Side-chain replacements in a minibinder against a Treponema VapC toxin

The target is a VapC family toxin from a type II toxin-antitoxin system of Treponema.

Target sequence: MNVLVDTNVIIDWLLVRPKNGKNAEKTMRYLMAKNAEGYVSSHSLTDLYFCIRKEFSKSERQKLLQFILSKFNVITEEKSDFETVLNEDDLDDLEDGLQMQCAKKANLDYIITENTKDFSTSFVQVLSTSDFLALIGE

Starting sequence of the 94-residue binder: MSEKEKEKEEKTKLLVDSVVKIFKGEEPSEEFKELAKELKKIRKENPNLSIPQIKKLFKMAIISFLVDNGLQEQFERIMDEVDKEIEKVEKELK

All structures and binding effects described here are predicted by computation rather than measured.

The first step introduces Glu73Asp, Phe75Tyr and Glu90Lys, and the binder's predicted affinity rises. Tyr75, in helix 4, keeps phenylalanine's packing against the target's Trp13, Met32 and Phe67 and adds hydrogen bonds to Trp13 and Glu25. Position 73 only grazes the target and position 90 makes no lasting contact, so the new hydroxyl is the likeliest contributor. This variant becomes the parent sequence, the best design so far, on which later replacements are made and judged.

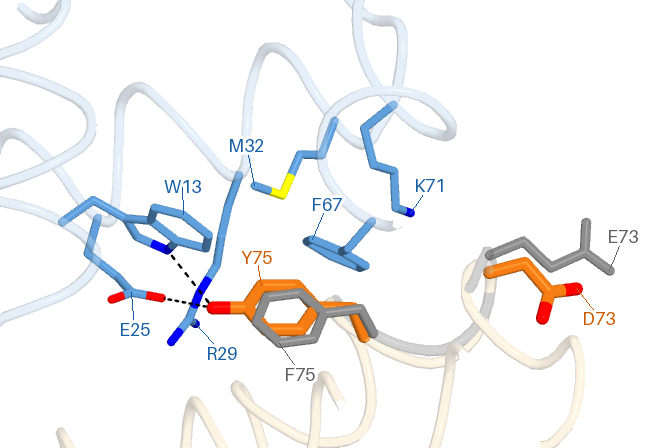
Phe75Tyr and Glu73Asp near the target's Trp13, Glu25, Met32, Phe67 and Lys71, with old side chains gray, new ones orange and target residues blue. In every panel, a dashed line is a polar contact in that particular model; the discussion ignores those that don't recur across predictions.

For Val67Ile, Tyr75Val and Glu76Tyr, the computed verdict is strongly unfavorable. No reliable binding arrangement emerges. Valine lacks the ring and hydroxyl of Tyr75, while tyrosine cannot reproduce the salt bridge from Glu76 to the target's Lys71. Either loss could matter.

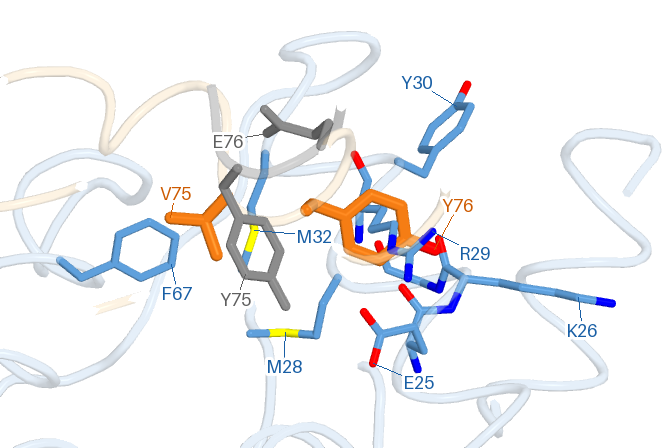
Glu76Tyr and Tyr75Val overlaid on the parent's pose, near the target's Glu25, Arg29, Met32 and Phe67.

With Leu57Gln, Ile63Val and Lys90His, the binder likely ranks far below the parent sequence. Ile63, in helix 3, rests against the target's Trp13, Leu64 and Phe67. Valine, one carbon smaller, no longer reaches Trp13, suggesting an underfilled hydrophobic patch. Gln57 also gives up a faint contact with the target's Phe56.

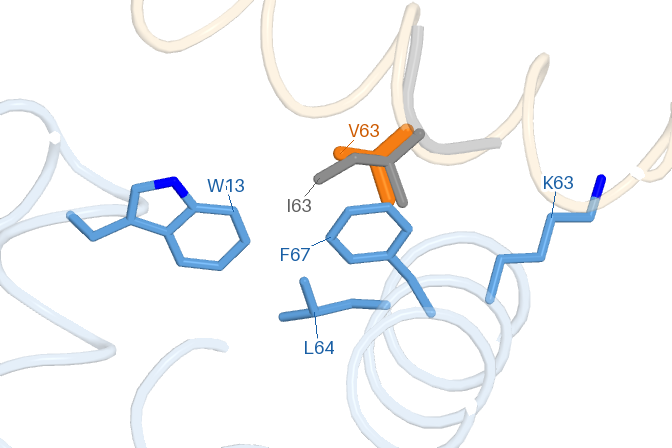
Ile63Val beside the target's Trp13, Leu64 and Phe67.

Modelling places Asp68Gln, Tyr75Lys and Lys90Asn well beneath the parent sequence. The complex cannot be modelled with confidence. Lysine puts a flexible, charged chain where an aromatic ring meets largely nonpolar target residues, and neutral Gln68 cannot form aspartate's salt bridge with the target's Lys63.

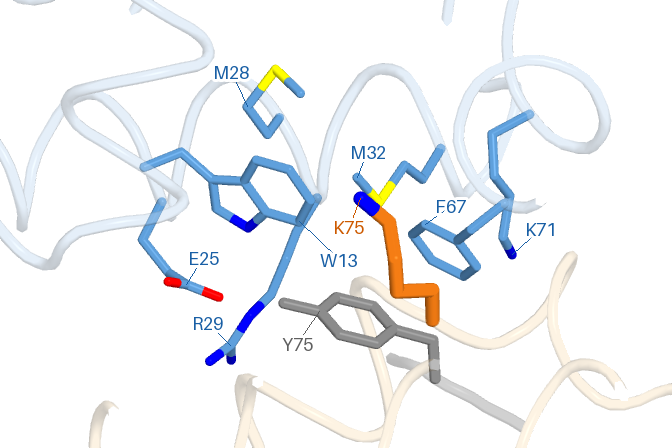
Tyr75Lys overlaid on the parent's pose, among the target's Trp13, Glu25, Met32 and Phe67.

By the model's reckoning, the variant with Lys56Leu, Val67Ile and Asp68Met is a much weaker binder. Leu56 gains packing on the target's Leu14, and Ile67 keeps valine's partners. However, the helix 3 salt bridges from Lys56 to the target's Glu55 and from Asp68 to its Lys63 disappear, as does Tyr75's hydrogen bond to Glu25. Added nonpolar surface appears to be poor compensation.

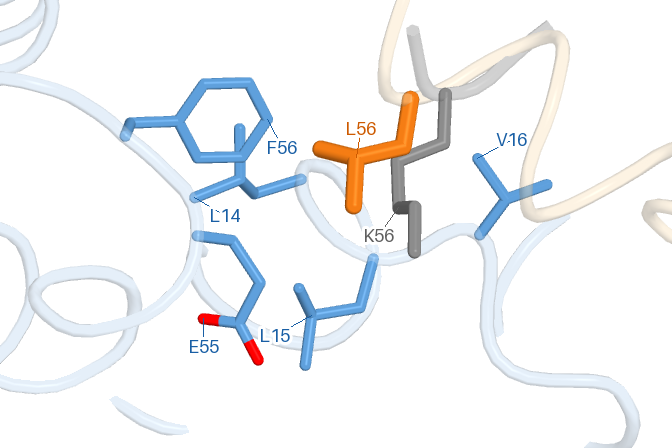
Lys56Leu near the target's Leu14, Leu15, Glu55 and Phe56.

The variant with Leu15Val, Ser50Thr and Ile78Val is predicted to bind better. These positions lie in helix 1, a loop and helix 4, and none touches the target steadily before or after. The binder's Lys55 is no longer close to the like-charged target Arg29, but some packing is lost too, so the contacts do not clearly explain the gain. This variant becomes the parent sequence.

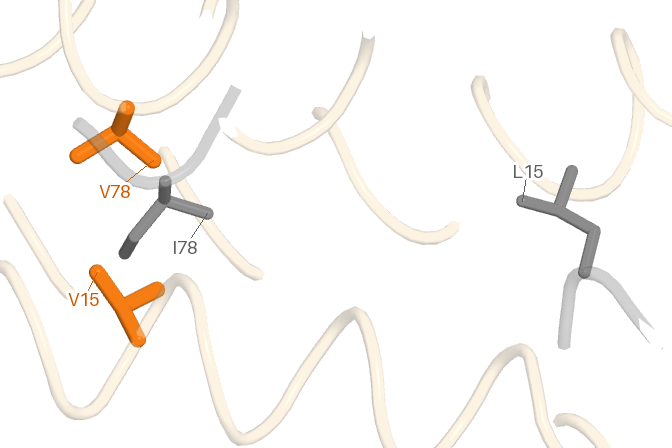
Leu15Val and Ile78Val, with the old binder overlaid on the new pose and no target residue close enough to draw.

With Leu14Ile, Lys56Arg and Glu76Pro introduced, predicted affinity falls sharply. Ile14 stays clear of the interface, but Arg56 loses the salt bridge to the target's Glu55. Pro76 still lies against the target's Arg29, Met32 and Ala33, without glutamate's pairing to Lys71. Proline also lacks a backbone amide hydrogen and may strain helix 4.

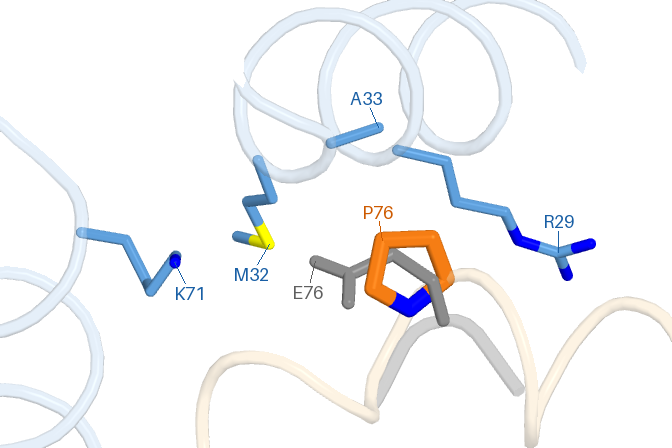
Glu76Pro beside the target's Arg29, Met32, Ala33 and Lys71.

The predicted verdict on Lys55Leu, Ser64Phe and Met79Asn is heavily unfavorable. The old side chains all touch the target only lightly. Phe64, in helix 3, now meets the target's Phe56, Glu60, Lys63 and Leu64, yet the binder's Lys59 loses its packing and backbone hydrogen bond with Trp13. The bulky ring may shift the helix, trading established contacts for new ones.

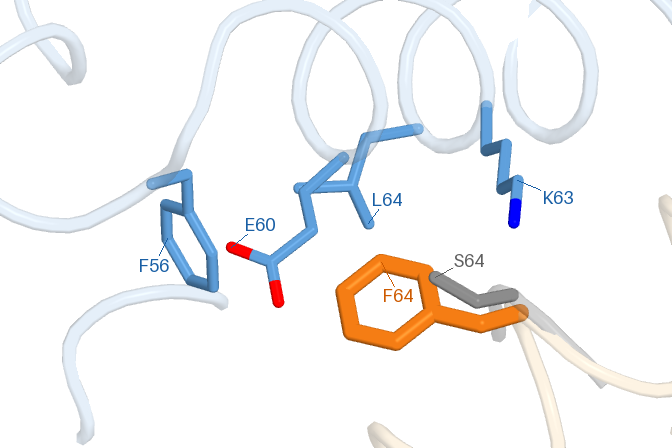
Ser64Phe against the target's Phe56, Glu60, Lys63 and Leu64.

With Lys56Arg, Lys59Arg and Glu76Asp, the binder likely ranks below the parent sequence. Arg59 preserves lysine's contacts, but Arg56 again fails to pair with the target's Glu55. The shorter Asp76 bridges to the target's Arg29 instead of Lys71, while the binder's Asp83 loses its own bridge to Arg29 and Tyr75 loses its hydrogen bonds. Conserving charge does not necessarily conserve geometry.

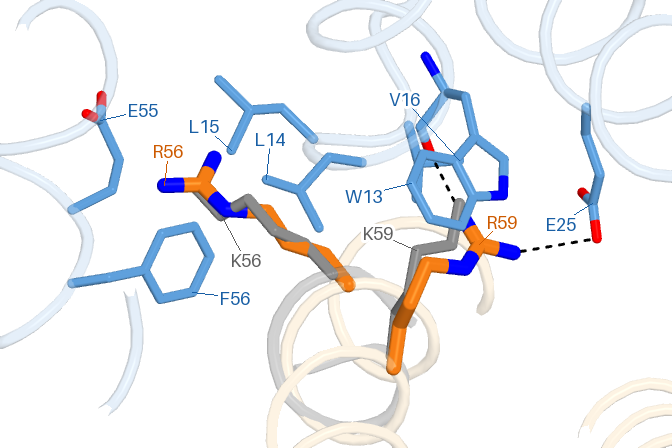
Lys59Arg and Lys56Arg near the target's Trp13, Leu14, Leu15, Glu25 and Glu55.

Modelling puts Phe23Leu, Glu31Gly and Glu85Gln below the parent sequence. None of these positions makes lasting contact with the target, and the interface offers no explanation. A smaller side chain in helix 1 or a flexible glycine in a loop might loosen the binder's own fold.

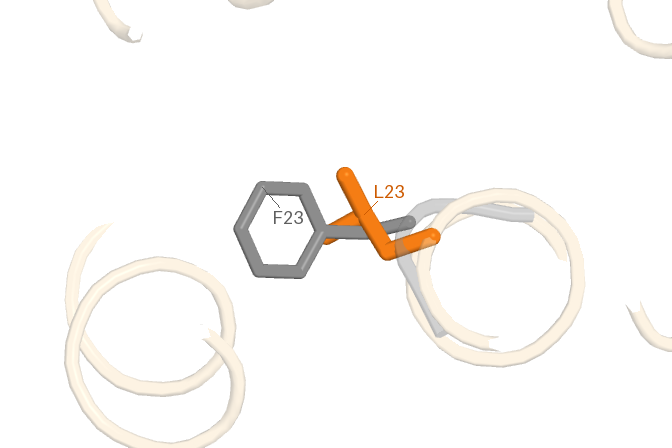
Phe23Leu, with no target residue close enough to draw.

The model reckons the variant with Ser64Asn, Asp68Ser and Glu76Asp a weaker binder. Asn64 adds a hydrogen bond to the backbone of the target's Glu60, but Ser68 gives up the salt bridge to Lys63. Asp76 again turns from the target's Lys71 to Arg29, and Tyr75 loses its bond to Glu25. These losses probably outweigh the additions.

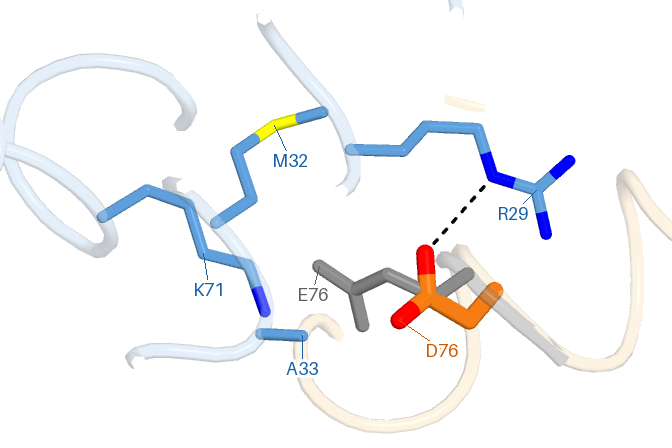
Glu76Asp near the target's Arg29, Met32, Ala33 and Lys71.

The variant with Lys8Leu, Glu38Ser and Ser64Ile is expected to bind far worse. Only position 64 meets the target, where isoleucine presses against Glu60 and Lys63. Nearby, the binder's Met60, Val67 and Asp68 each lose some packing. A branched nonpolar group may crowd this charged surface, although the other replacements could contribute.

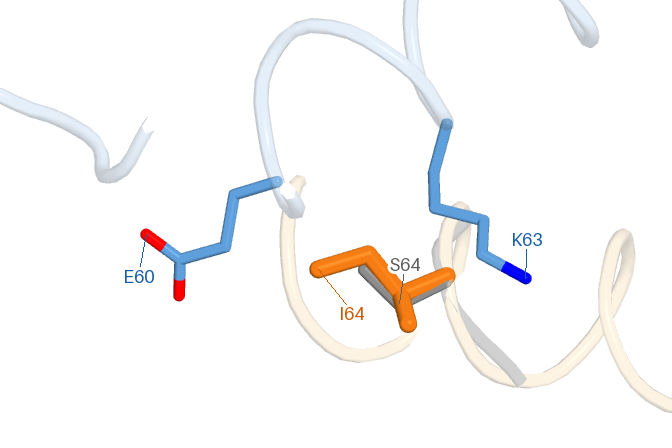
Ser64Ile against the target's Glu60 and Lys63.

With Lys59His, Ser64Trp and Val67Asn introduced, computed affinity drops steeply. His59 hydrogen-bonds to the backbone of the target's Leu14 instead of Trp13 and loses the salt bridge to Glu25. Asn67 exchanges valine's packing on the target's Lys63, Gln66 and Phe67 for a hydrogen bond to Gln66. Trp64 reaches the target's Phe56, Glu60 and Lys63, but enlarging this position again accompanies a poorer prediction.

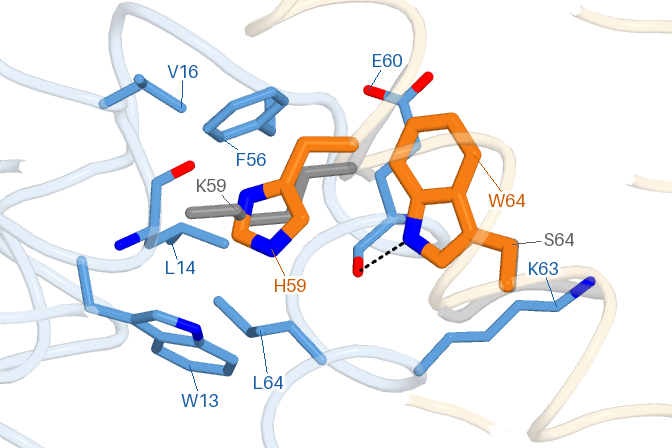
Lys59His and Ser64Trp near the target's Trp13, Leu14, Phe56, Glu60 and Lys63.

For Asp73Glu, Tyr75Asn and Lys90Glu, the modelled verdict is very unfavorable. The binder finds no dependable placement. Positions 73 and 90 merely return to their starting residues, which did support a bound pose, so suspicion falls on Asn75. Its amide can form hydrogen bonds but cannot cover the target's Trp13, Met32 and Phe67 as a ring does.

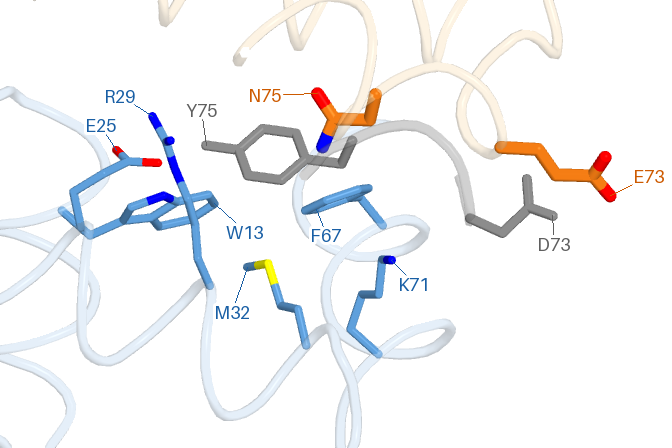
Tyr75Asn and Asp73Glu overlaid on the parent's pose, near the target's Trp13, Met32, Phe67 and Lys71.

With Gln72Leu, Tyr75Ala and Asp80Tyr, the binder likely ranks a long way below the parent sequence. Again the bound arrangement is uncertain. Alanine removes the ring at 75, and leucine replaces a glutamine that lies against the target's Phe67 and Ser70 and makes a backbone hydrogen bond with Lys71. Both could weaken the seating of helix 4.

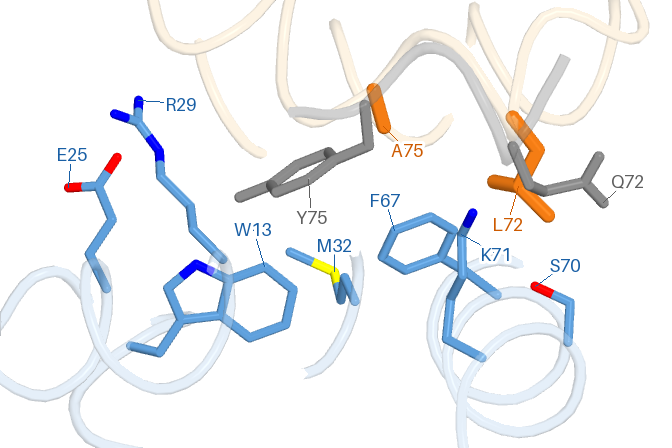
Tyr75Ala and Gln72Leu near the target's Trp13, Met32, Phe67, Ser70 and Lys71.

Computation places Lys59Arg, Tyr75Phe and Glu76Asp under the parent sequence. Phe75 keeps the target's Met32 and Phe67 but loses the hydrogen bonds and the packing on Trp13. Arg59 here lacks the salt bridge to the target's Glu25, and Asp76 again pairs with Arg29. The result is consistent with a useful hydroxyl at 75, without isolating it.

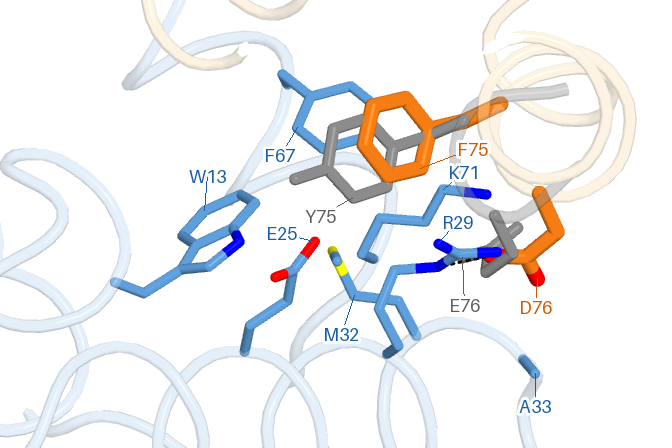
Tyr75Phe and Glu76Asp near the target's Trp13, Glu25, Arg29, Met32 and Phe67.

By the model's estimate, the variant with Asp73Asn, Tyr75Trp and Glu76Asp is a far weaker binder. Trp75 packs on the same target residues as tyrosine but makes neither hydrogen bond, and the binder's Ile63 loses contact with Trp13. Asn73 and Asp76 only brush the target. A larger ring seems to preserve a pose while fitting it less well.

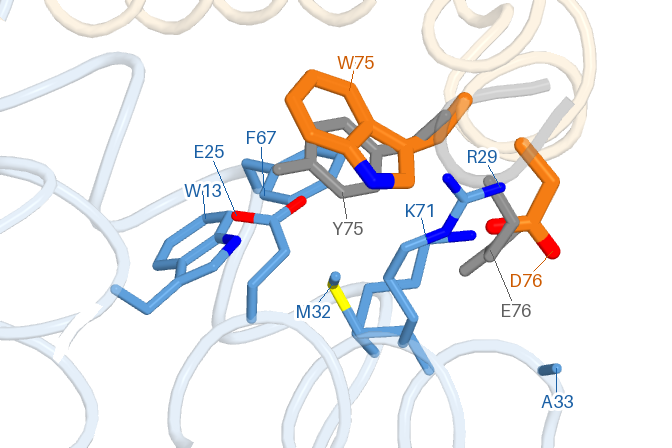
Tyr75Trp and Glu76Asp near the target's Trp13, Glu25, Arg29, Met32 and Phe67.

The variant with Lys56Phe, Asp73Leu and Met79Phe is predicted to bind much worse. No trustworthy complex results, even with Tyr75 intact. Phe56 cannot pair with the target's Glu55, and the other replacements put large nonpolar groups near its Lys71, Glu25 and Arg29. These charged surroundings may suit them poorly.

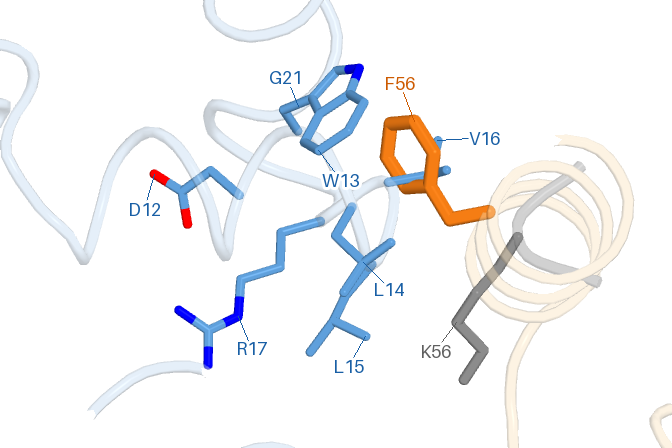
Lys56Phe overlaid on the parent's pose, near the target's Trp13, Leu14, Leu15 and Val16.

The best design overall is the parent sequence from the sixth step, carrying Leu15Val, Ser50Thr, Glu73Asp, Phe75Tyr, Ile78Val and Glu90Lys. It is predicted to bind better than the starting design, with a confidently modelled interface.

Final sequence: MSEKEKEKEEKTKLVVDSVVKIFKGEEPSEEFKELAKELKKIRKENPNLTIPQIKKLFKMAIISFLVDNGLQDQYERVMDEVDKEIEKVKKELK

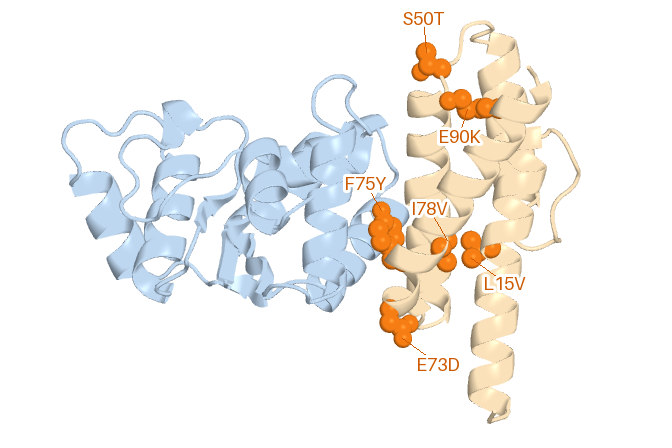
The final complex, with the target pale blue, the binder pale orange and side chains that differ from the start as orange spheres.

Because every step combines replacements, preferences at single positions remain inferences. The predictions favor a binder whose helices 3 and 4 cover the target's hydrophobic patch of Trp13, Leu14, Met32, Leu64 and Phe67. Binder residues Met60, Ile63 and Val67 supply nonpolar packing, with Gln72 alongside. Position 75 appears to need an aromatic ring, preferably tyrosine, which also hydrogen-bonds to the target's Trp13 and Glu25.

Around this patch, the predictions favor complementary charges of suitable reach. The binder's Lys56 pairs with the target's Glu55, Lys59 with Glu25, Asp68 with Lys63, Glu76 with Lys71 and Asp83 with Arg29. They disfavor removing the ring at 75, shortening Ile63 or Glu76, enlarging Ser64, and exchanging salt bridges for nonpolar bulk.